Q: A tryptophan sits on a strand in the middle of the site on this target, a bacterial EVE domain-containing protein. How does the starting 75-residue minibinder meet it?

Target: MVDEGDLILIYQEDQPVAFARIEYIEPDIKKDWHQVTLLLLSLPVQEVTWILRWSYVQGEPYTMGGKPMRLEKVERVIRPQQKEEEDPKGASREKGTGKTGRVIPFKKP

Starting binder: GRELQTIQRVRKAGIAGLSRAELRAFYSRNAVFMIPAGVTASDAEIERQVDRAVDEALSSKDSVVTVIFTFLDDN

A model of the two together, with the target as the first chain:
Amino acid sequence: MVDEGDLILIYQEDQPVAFARIEYIEPDIKKDWHQVTLLLLSLPVQEVTWILRWSYVQGEPYTMGGKPMRLEKVERVIRPQQKEEEDPKGASREKGTGKTGRVIPFKKP
Amino acid sequence: GRELQTIQRVRKAGIAGLSRAELRAFYSRNAVFMIPAGVTASDAEIERQVDRAVDEALSSKDSVVTVIFTFLDDN
Repeated sequence: MVDEGDLILIYQEDQPVAFARIEYIEPDIKKDWHQVTLLLLSLPVQEVTWILRWSYVQGEPYTMGGKPMRLEKVERVIRPQQKEEEDPKGASREKGTGKTGRVIPFKKP
Repeated sequence: GRELQTIQRVRKAGIAGLSRAELRAFYSRNAVFMIPAGVTASDAEIERQVDRAVDEALSSKDSVVTVIFTFLDDN
């Protein structure tokens, strides 16, 4: 489900054209429509407010200016839980940050 | 029909130093994002809105440049 705070990729004419973060979704005067404020992640960044049906926010194709549009949620890349193999002696592993004595692996740069 | 408005904001520092031609390119590139869902606008209307946006960006003294695009609802 796409909601406030999510990162989306905006497609126009089946081409990816912009990334945006959804800042706010607020009700519009027309029922079933929402005022969707996006932070377009361009250089410089821009804030735009669009009026969209909920289904469009969820990825159903629609049009703007007669051009096909589609929004796609960009999922986080979930890191596989990596067990640290025995790290080479190059860092202070024995000084883990855990106050309870647990070994807390940390990722070195 | 009724008038529909979309609003775009950008920090002035982010467009500082752009020439008129560069600002026109910036607003033209982003004009698709200003047309409301389900609304059709002619190229000529879009260019007029872009020209207005460029004038606003050049004259604004605010730290955030706000541009309002206005379209007629095609009911």

A: Binder Phe33 lies against that residue, Trp50, while binder Ile7 and Arg9 pair backbones with the same target strand. All structures here are computed, and each replacement's effect is inferred from predictions, not measured.

Q: Would the binder's valine 32 to proline mutant outcompete the starting design?

A: No, it is predicted to lose. Val32 rests against target Gln12, whereas the mutant has no reliable placement. Proline lacks a backbone NH and may distort the binder's helix.

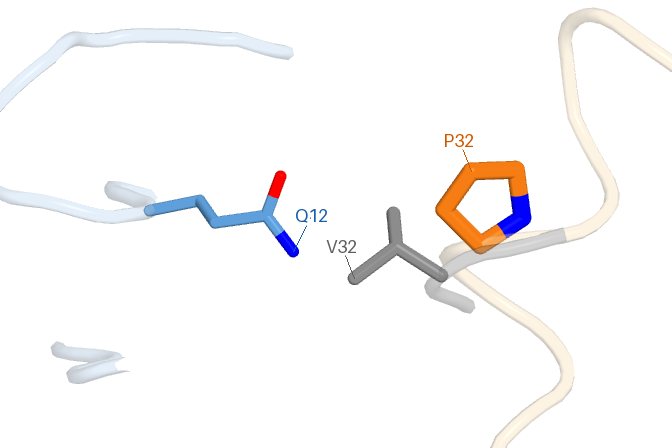
Valine 32 to proline near target Gln12, with the old side chain gray, the new one orange and target residues blue. Throughout, dashed lines are the polar contacts of just the one model drawn; the discussion ignores those that don't recur across predictions.

Q: Is phenylalanine 26 to lysine expected to enhance or reduce affinity?

A: It is expected to reduce it greatly. From the binder's helix, Phe26 covers target Pro44 and Gln46. Lysine yields no dependable complex, perhaps because a flexible, charged chain cannot replace that flat face.

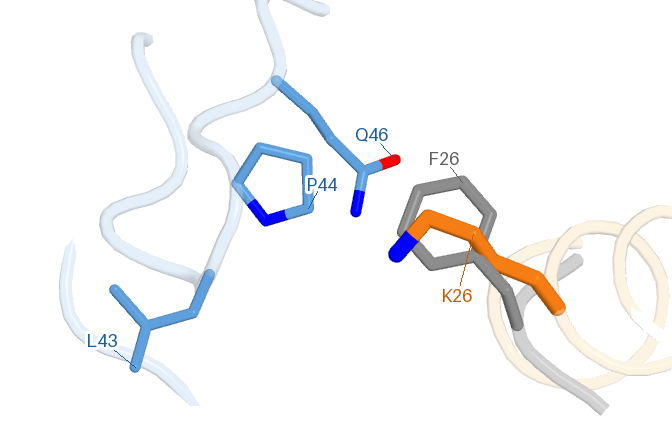
Phenylalanine 26 to lysine, beside target Leu43, Pro44 and Gln46.

Q: Is it true that alanine 37 to leucine would leave binding unaffected?

A: No, predicted binding drops. Ala37, in a binder loop, touches target Tyr62. With leucine the docking is uncertain, which suggests limited room.

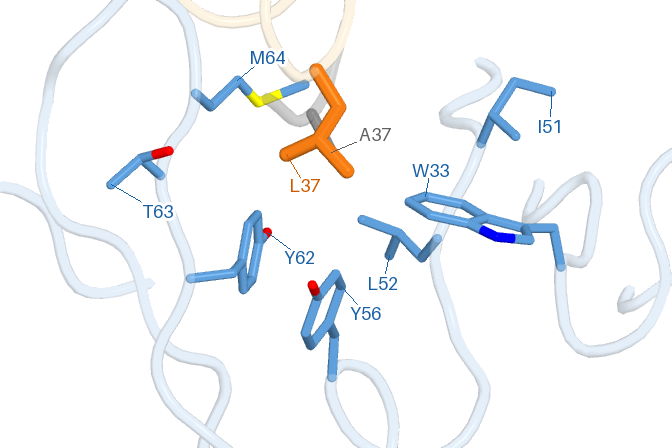
Alanine 37 to leucine, among target Trp33, Tyr56 and Tyr62.

Q: Will the target be bound less tightly after arginine 2 to glutamate?

A: No, about equally tightly in the prediction, so Arg2 stays. Glutamate removes a positive loop charge near target Lys30 but finds no lasting partner, while binder Met34 gains contact with target Val48. The repulsion apparently costs little.

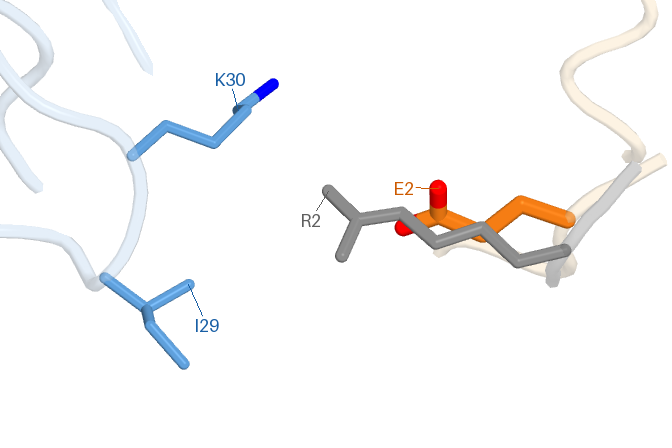
Arginine 2 to glutamate, near target Ile29 and Lys30.

Q: Choose one label for phenylalanine 26 to threonine: beneficial, detrimental or neutral.

A: Strongly detrimental, as modelled. No clear binding arrangement emerges, and threonine is probably too short to cover target Pro44 and Gln46 as the ring does.

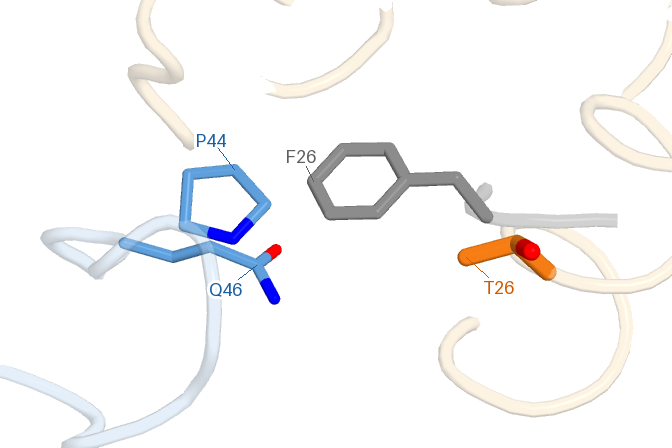
Phenylalanine 26 to threonine, with target Pro44 and Gln46.

Q: What about arginine 9 to histidine? Worth it?

A: Probably not; binding is predicted to fall. Arg9 holds target Glu47 through a backbone hydrogen bond and a salt bridge. The mutant cannot be placed reliably, and histidine, shorter and mostly neutral, presumably forfeits the charge pairing.

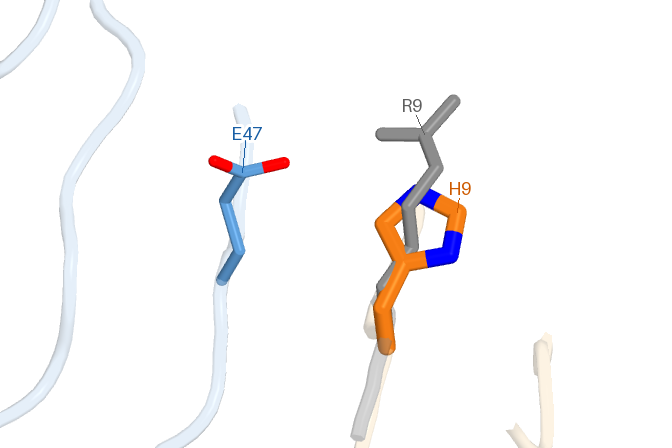
Arginine 9 to histidine, opposite target Glu47.

Q: Would phenylalanine 26 to glutamine outcompete the current lead, still the starting design?

A: No, it is predicted to lose heavily. The packing against target Pro44 and Gln46 gives way to an uncertain complex. Glutamine has length, but likely lacks the necessary nonpolar surface.

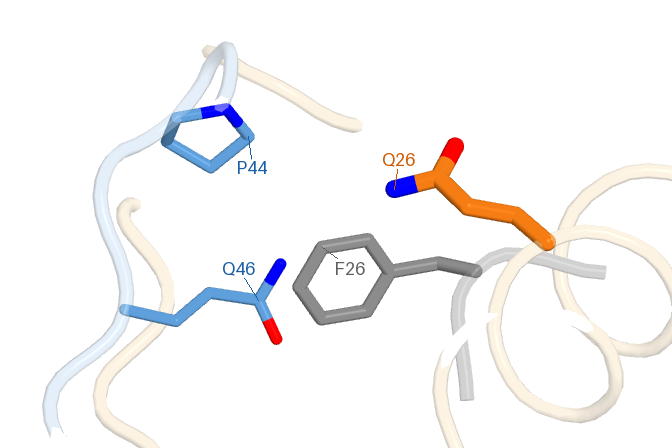
Phenylalanine 26 to glutamine, beside target Pro44 and Gln46.

Q: Should alanine 37 to histidine enhance or reduce affinity?

A: A reduction is expected. Alanine fits against target Tyr62, but histidine, like leucine, leaves the docking unresolved. Their chemistries differ, so bulk is the likely shared problem.

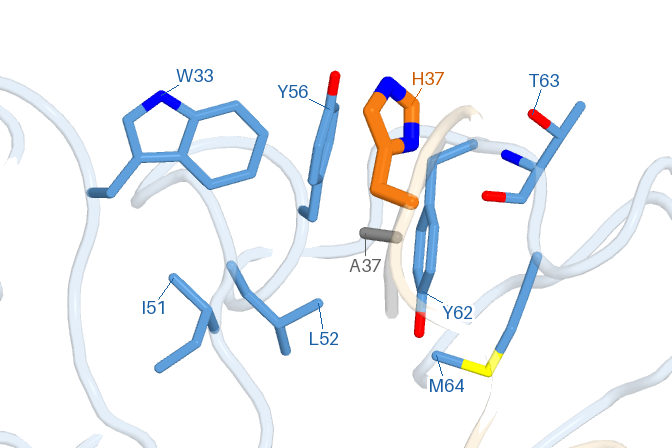
Alanine 37 to histidine, among target Trp33, Tyr56 and Tyr62.

Q: Would arginine 9 to tyrosine leave binding unchanged?

A: No, computed binding drops sharply, with no trustworthy placement. Tyrosine cannot make the salt bridge to target Glu47, and its ring may sit awkwardly beside the paired strands.

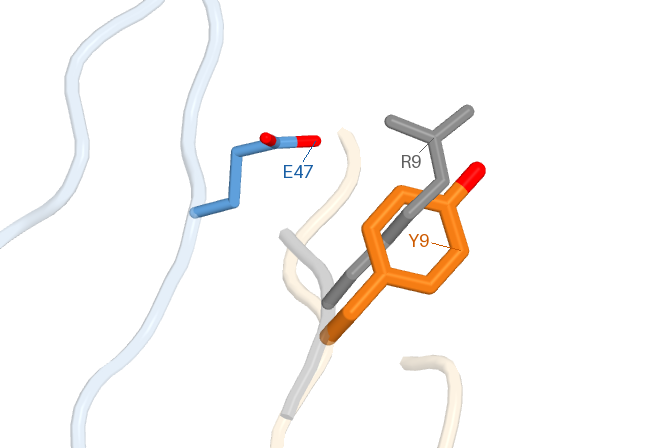
Arginine 9 to tyrosine, opposite target Glu47.

Q: Will the target be held less tightly after phenylalanine 33 to arginine?

A: No, far more tightly by prediction, and this becomes the current lead. Phe33 contacts target Ile10, Val17, Ala18, Leu40 and Trp50. From the same helix position, arginine keeps Val17 and Trp50, including the backbone hydrogen bond to Trp50, reaches target Met69 and hydrogen-bonds to target Gln12. Its hydrocarbon stem and polar tip seem to suit a greasy patch with a polar rim.

Elsewhere, binder Leu4, Ile7 and Met34 gain packing against target Ile51, Thr49 and Val48, respectively. Binder Arg2 no longer sits near target Lys30, and binder Asn30 and Val39 lose hydrogen bonds to target Gln46 and Gly65.

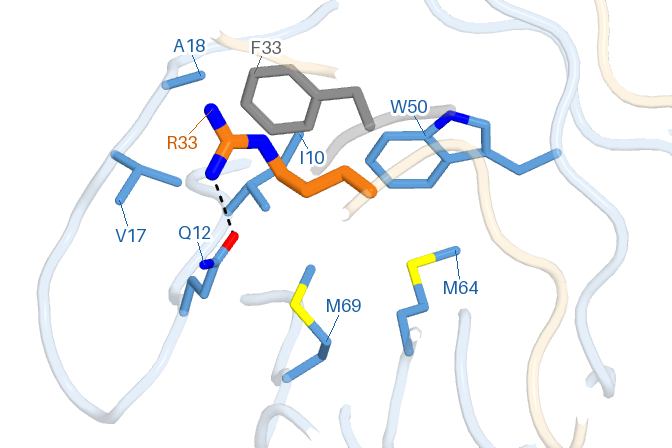
Phenylalanine 33 to arginine, with target Gln12, Val17, Trp50 and Met69.

Q: Is glycine 14 to alanine beneficial, detrimental or neutral?

A: Detrimental on this lead, the prediction says. The loop glycine only grazes target Pro44, while alanine settles against it. That added contact does not explain the loss.

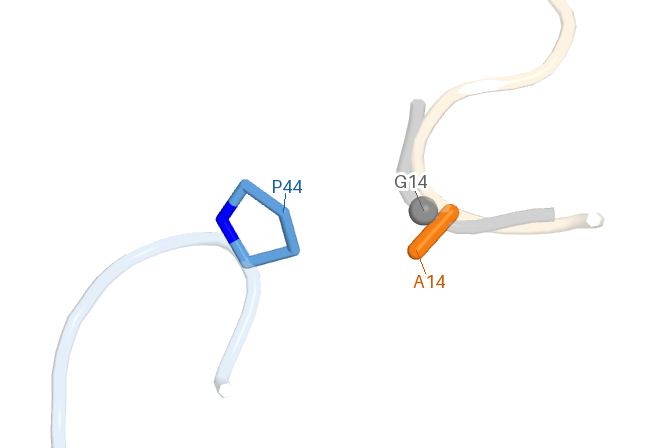
Glycine 14 to alanine, beside target Pro44.

Q: Is arginine 33 to histidine worth making?

A: Probably not; weaker binding is predicted. Histidine keeps the contacts with target Gln12 and Trp50, and binder Asn30 regains its bond to target Gln46. However, it loses target Val17 and Met69, plausibly for lack of reach.

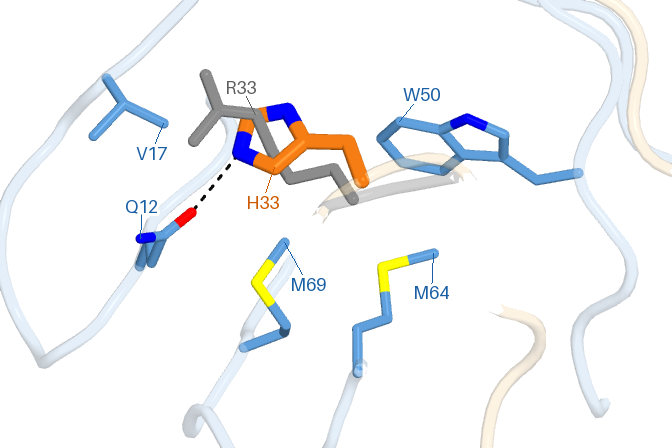
Arginine 33 to histidine, with target Gln12, Val17, Trp50 and Met69.

Q: Would methionine 34 to valine beat the current lead?

A: No, it is expected to lose by a wide margin. Met34 leans on target Val48, while valine gives no convincing complex. A short, beta-branched residue may both fall short and strain the helix.

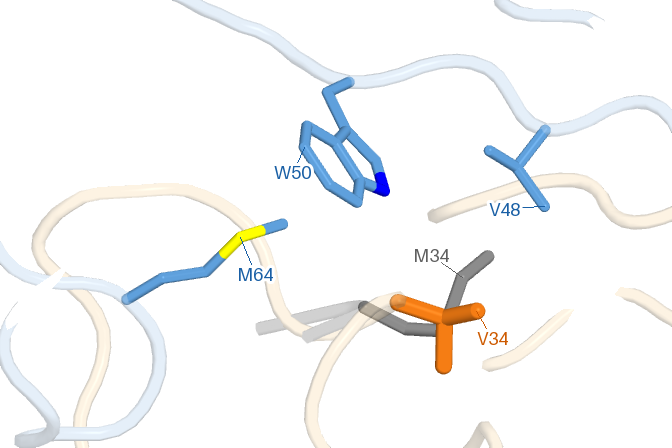
Methionine 34 to valine, near target Val48, Trp50 and Met64.

Q: On this lead, is arginine 9 to tyrosine enhancing or reducing?

A: Expected to be strongly reducing again, with the docking unsettled. Binder Arg33 apparently cannot make up for removing the salt bridge to target Glu47.

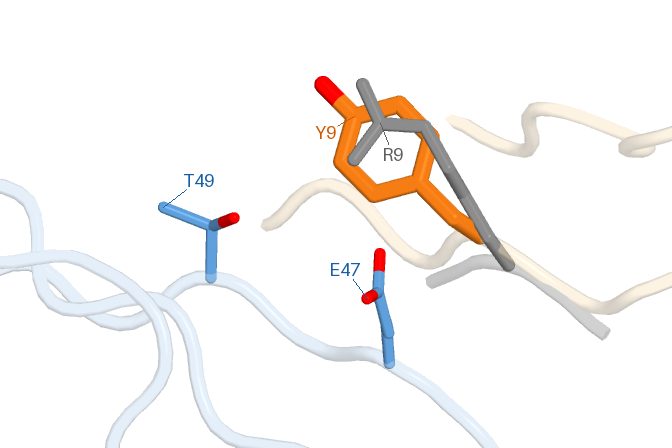
Arginine 9 to tyrosine, near target Glu47 and Thr49.

Q: Is binding indifferent to arginine 33 to serine?

A: No, predicted binding falls steeply. Serine retains the packing and backbone bond with target Trp50 but loses target Gln12, Val17 and Met69. Touching the tryptophan alone seems insufficient.

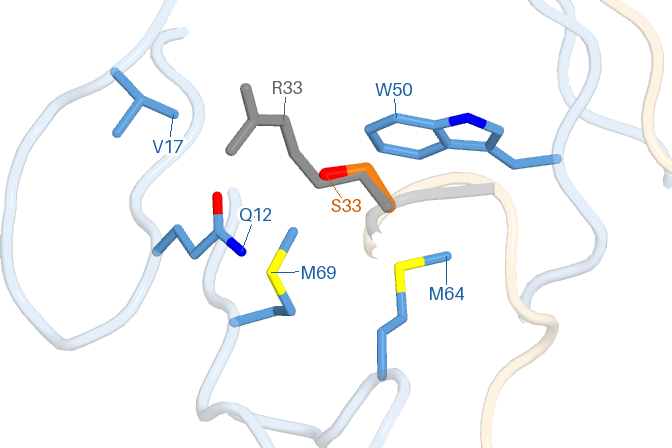
Arginine 33 to serine, with target Gln12, Val17, Trp50 and Met69.

Q: Will leucine 18 to methionine loosen the hold on the target?

A: No, the modelled hold tightens, making this the current lead. Neither residue at this loop position touches the target consistently, so the contacts leave the gain unexplained.

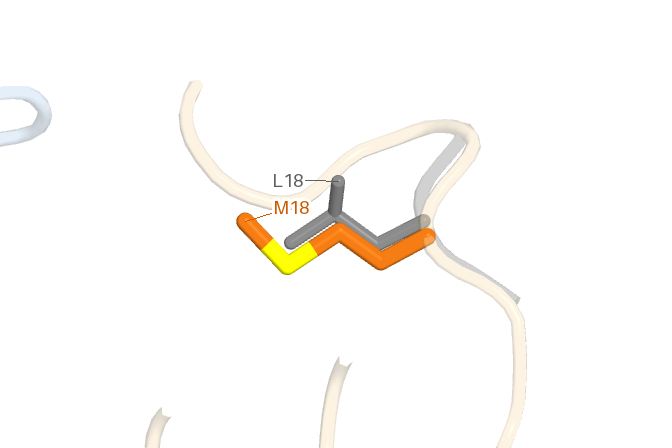
Leucine 18 to methionine, with no target residue close enough to draw.

Q: With Met18 in place, which label fits glycine 14 to alanine: beneficial, detrimental or neutral?

A: Beneficial, as predicted here, and it joins the current lead. Alanine again firms up a glancing contact with target Pro44, and now binder Gly38 and Val39 gain backbone hydrogen bonds to target Thr63 and Gly65. The same replacement loses alongside Leu18, so its value appears to depend on the surrounding sequence.

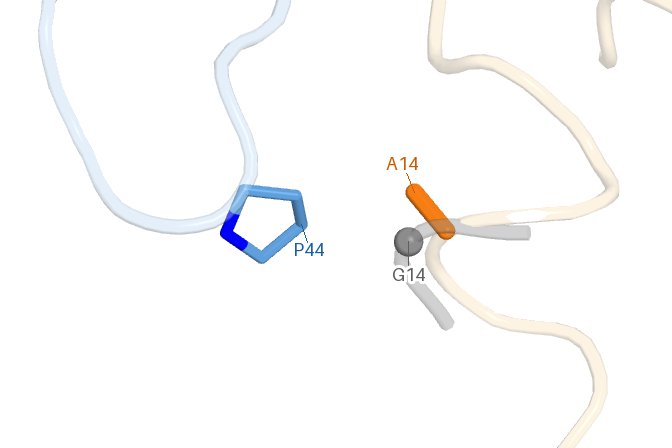
Glycine 14 to alanine, next to target Pro44.

Q: How about leucine 4 to phenylalanine? Worthwhile?

A: Probably not; a large fall in binding is predicted. Leu4, on the binder's strand, meets target Ile51. Phenylalanine keeps that and adds target Lys30, and binder Met18 reaches target Pro44. But binder Arg33 loses a contact that the current lead makes with target Met64, so the ring may shift the binder's seating.

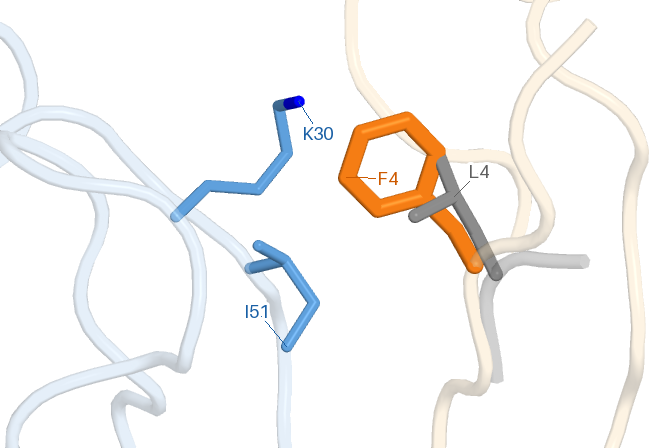
Leucine 4 to phenylalanine, near target Lys30 and Ile51.

Q: Would phenylalanine 26 to tyrosine outcompete the current lead?

A: No, it is predicted to trail far behind. Tyrosine keeps target Pro44 but loses target Gln46. Binder Arg9 adds packing against target Glu47, while binder Arg33 loses target Met64. Even one extra hydroxyl seems hard to accommodate.

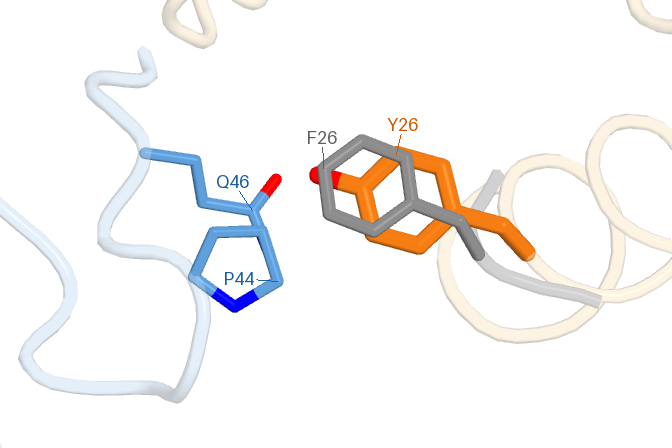
Phenylalanine 26 to tyrosine, beside target Pro44 and Gln46.

Q: Which design is best overall?

A: The one combining phenylalanine 33 to arginine, leucine 18 to methionine and glycine 14 to alanine, predicted to bind far better than the start.

Final binder: GRELQTIQRVRKAAIAGMSRAELRAFYSRNAVRMIPAGVTASDAEIERQVDRAVDEALSSKDSVVTVIFTFLDDN

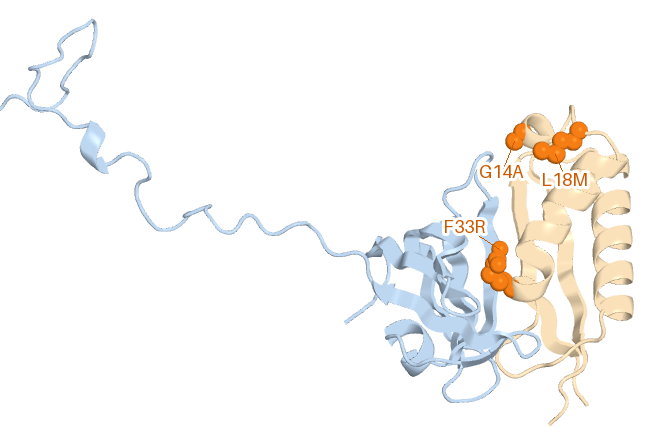
The final complex, with the target pale blue, the binder pale orange and side chains that differ from the start as orange spheres.

Q: What does this target want from a binder?

A: The predictions favor a strand that pairs with target Glu47 and Thr49, with binder Arg9 supplying a salt bridge, and a loop whose backbone bonds to target Thr63 and Gly65. On the binder's helix, they favor phenylalanine at 26 over target Pro44 and Gln46, methionine at 34 against target Val48, and long, polar-tipped arginine at 33, lying along target Trp50 and reaching target Gln12. Binder Met18 is favored too, and Ala14 only in its company.

They argue against proline at binder position 32, bulk at 37, phenylalanine at 4, neutral rings at 9, polar groups at 26, and shorter side chains at 33 or 34.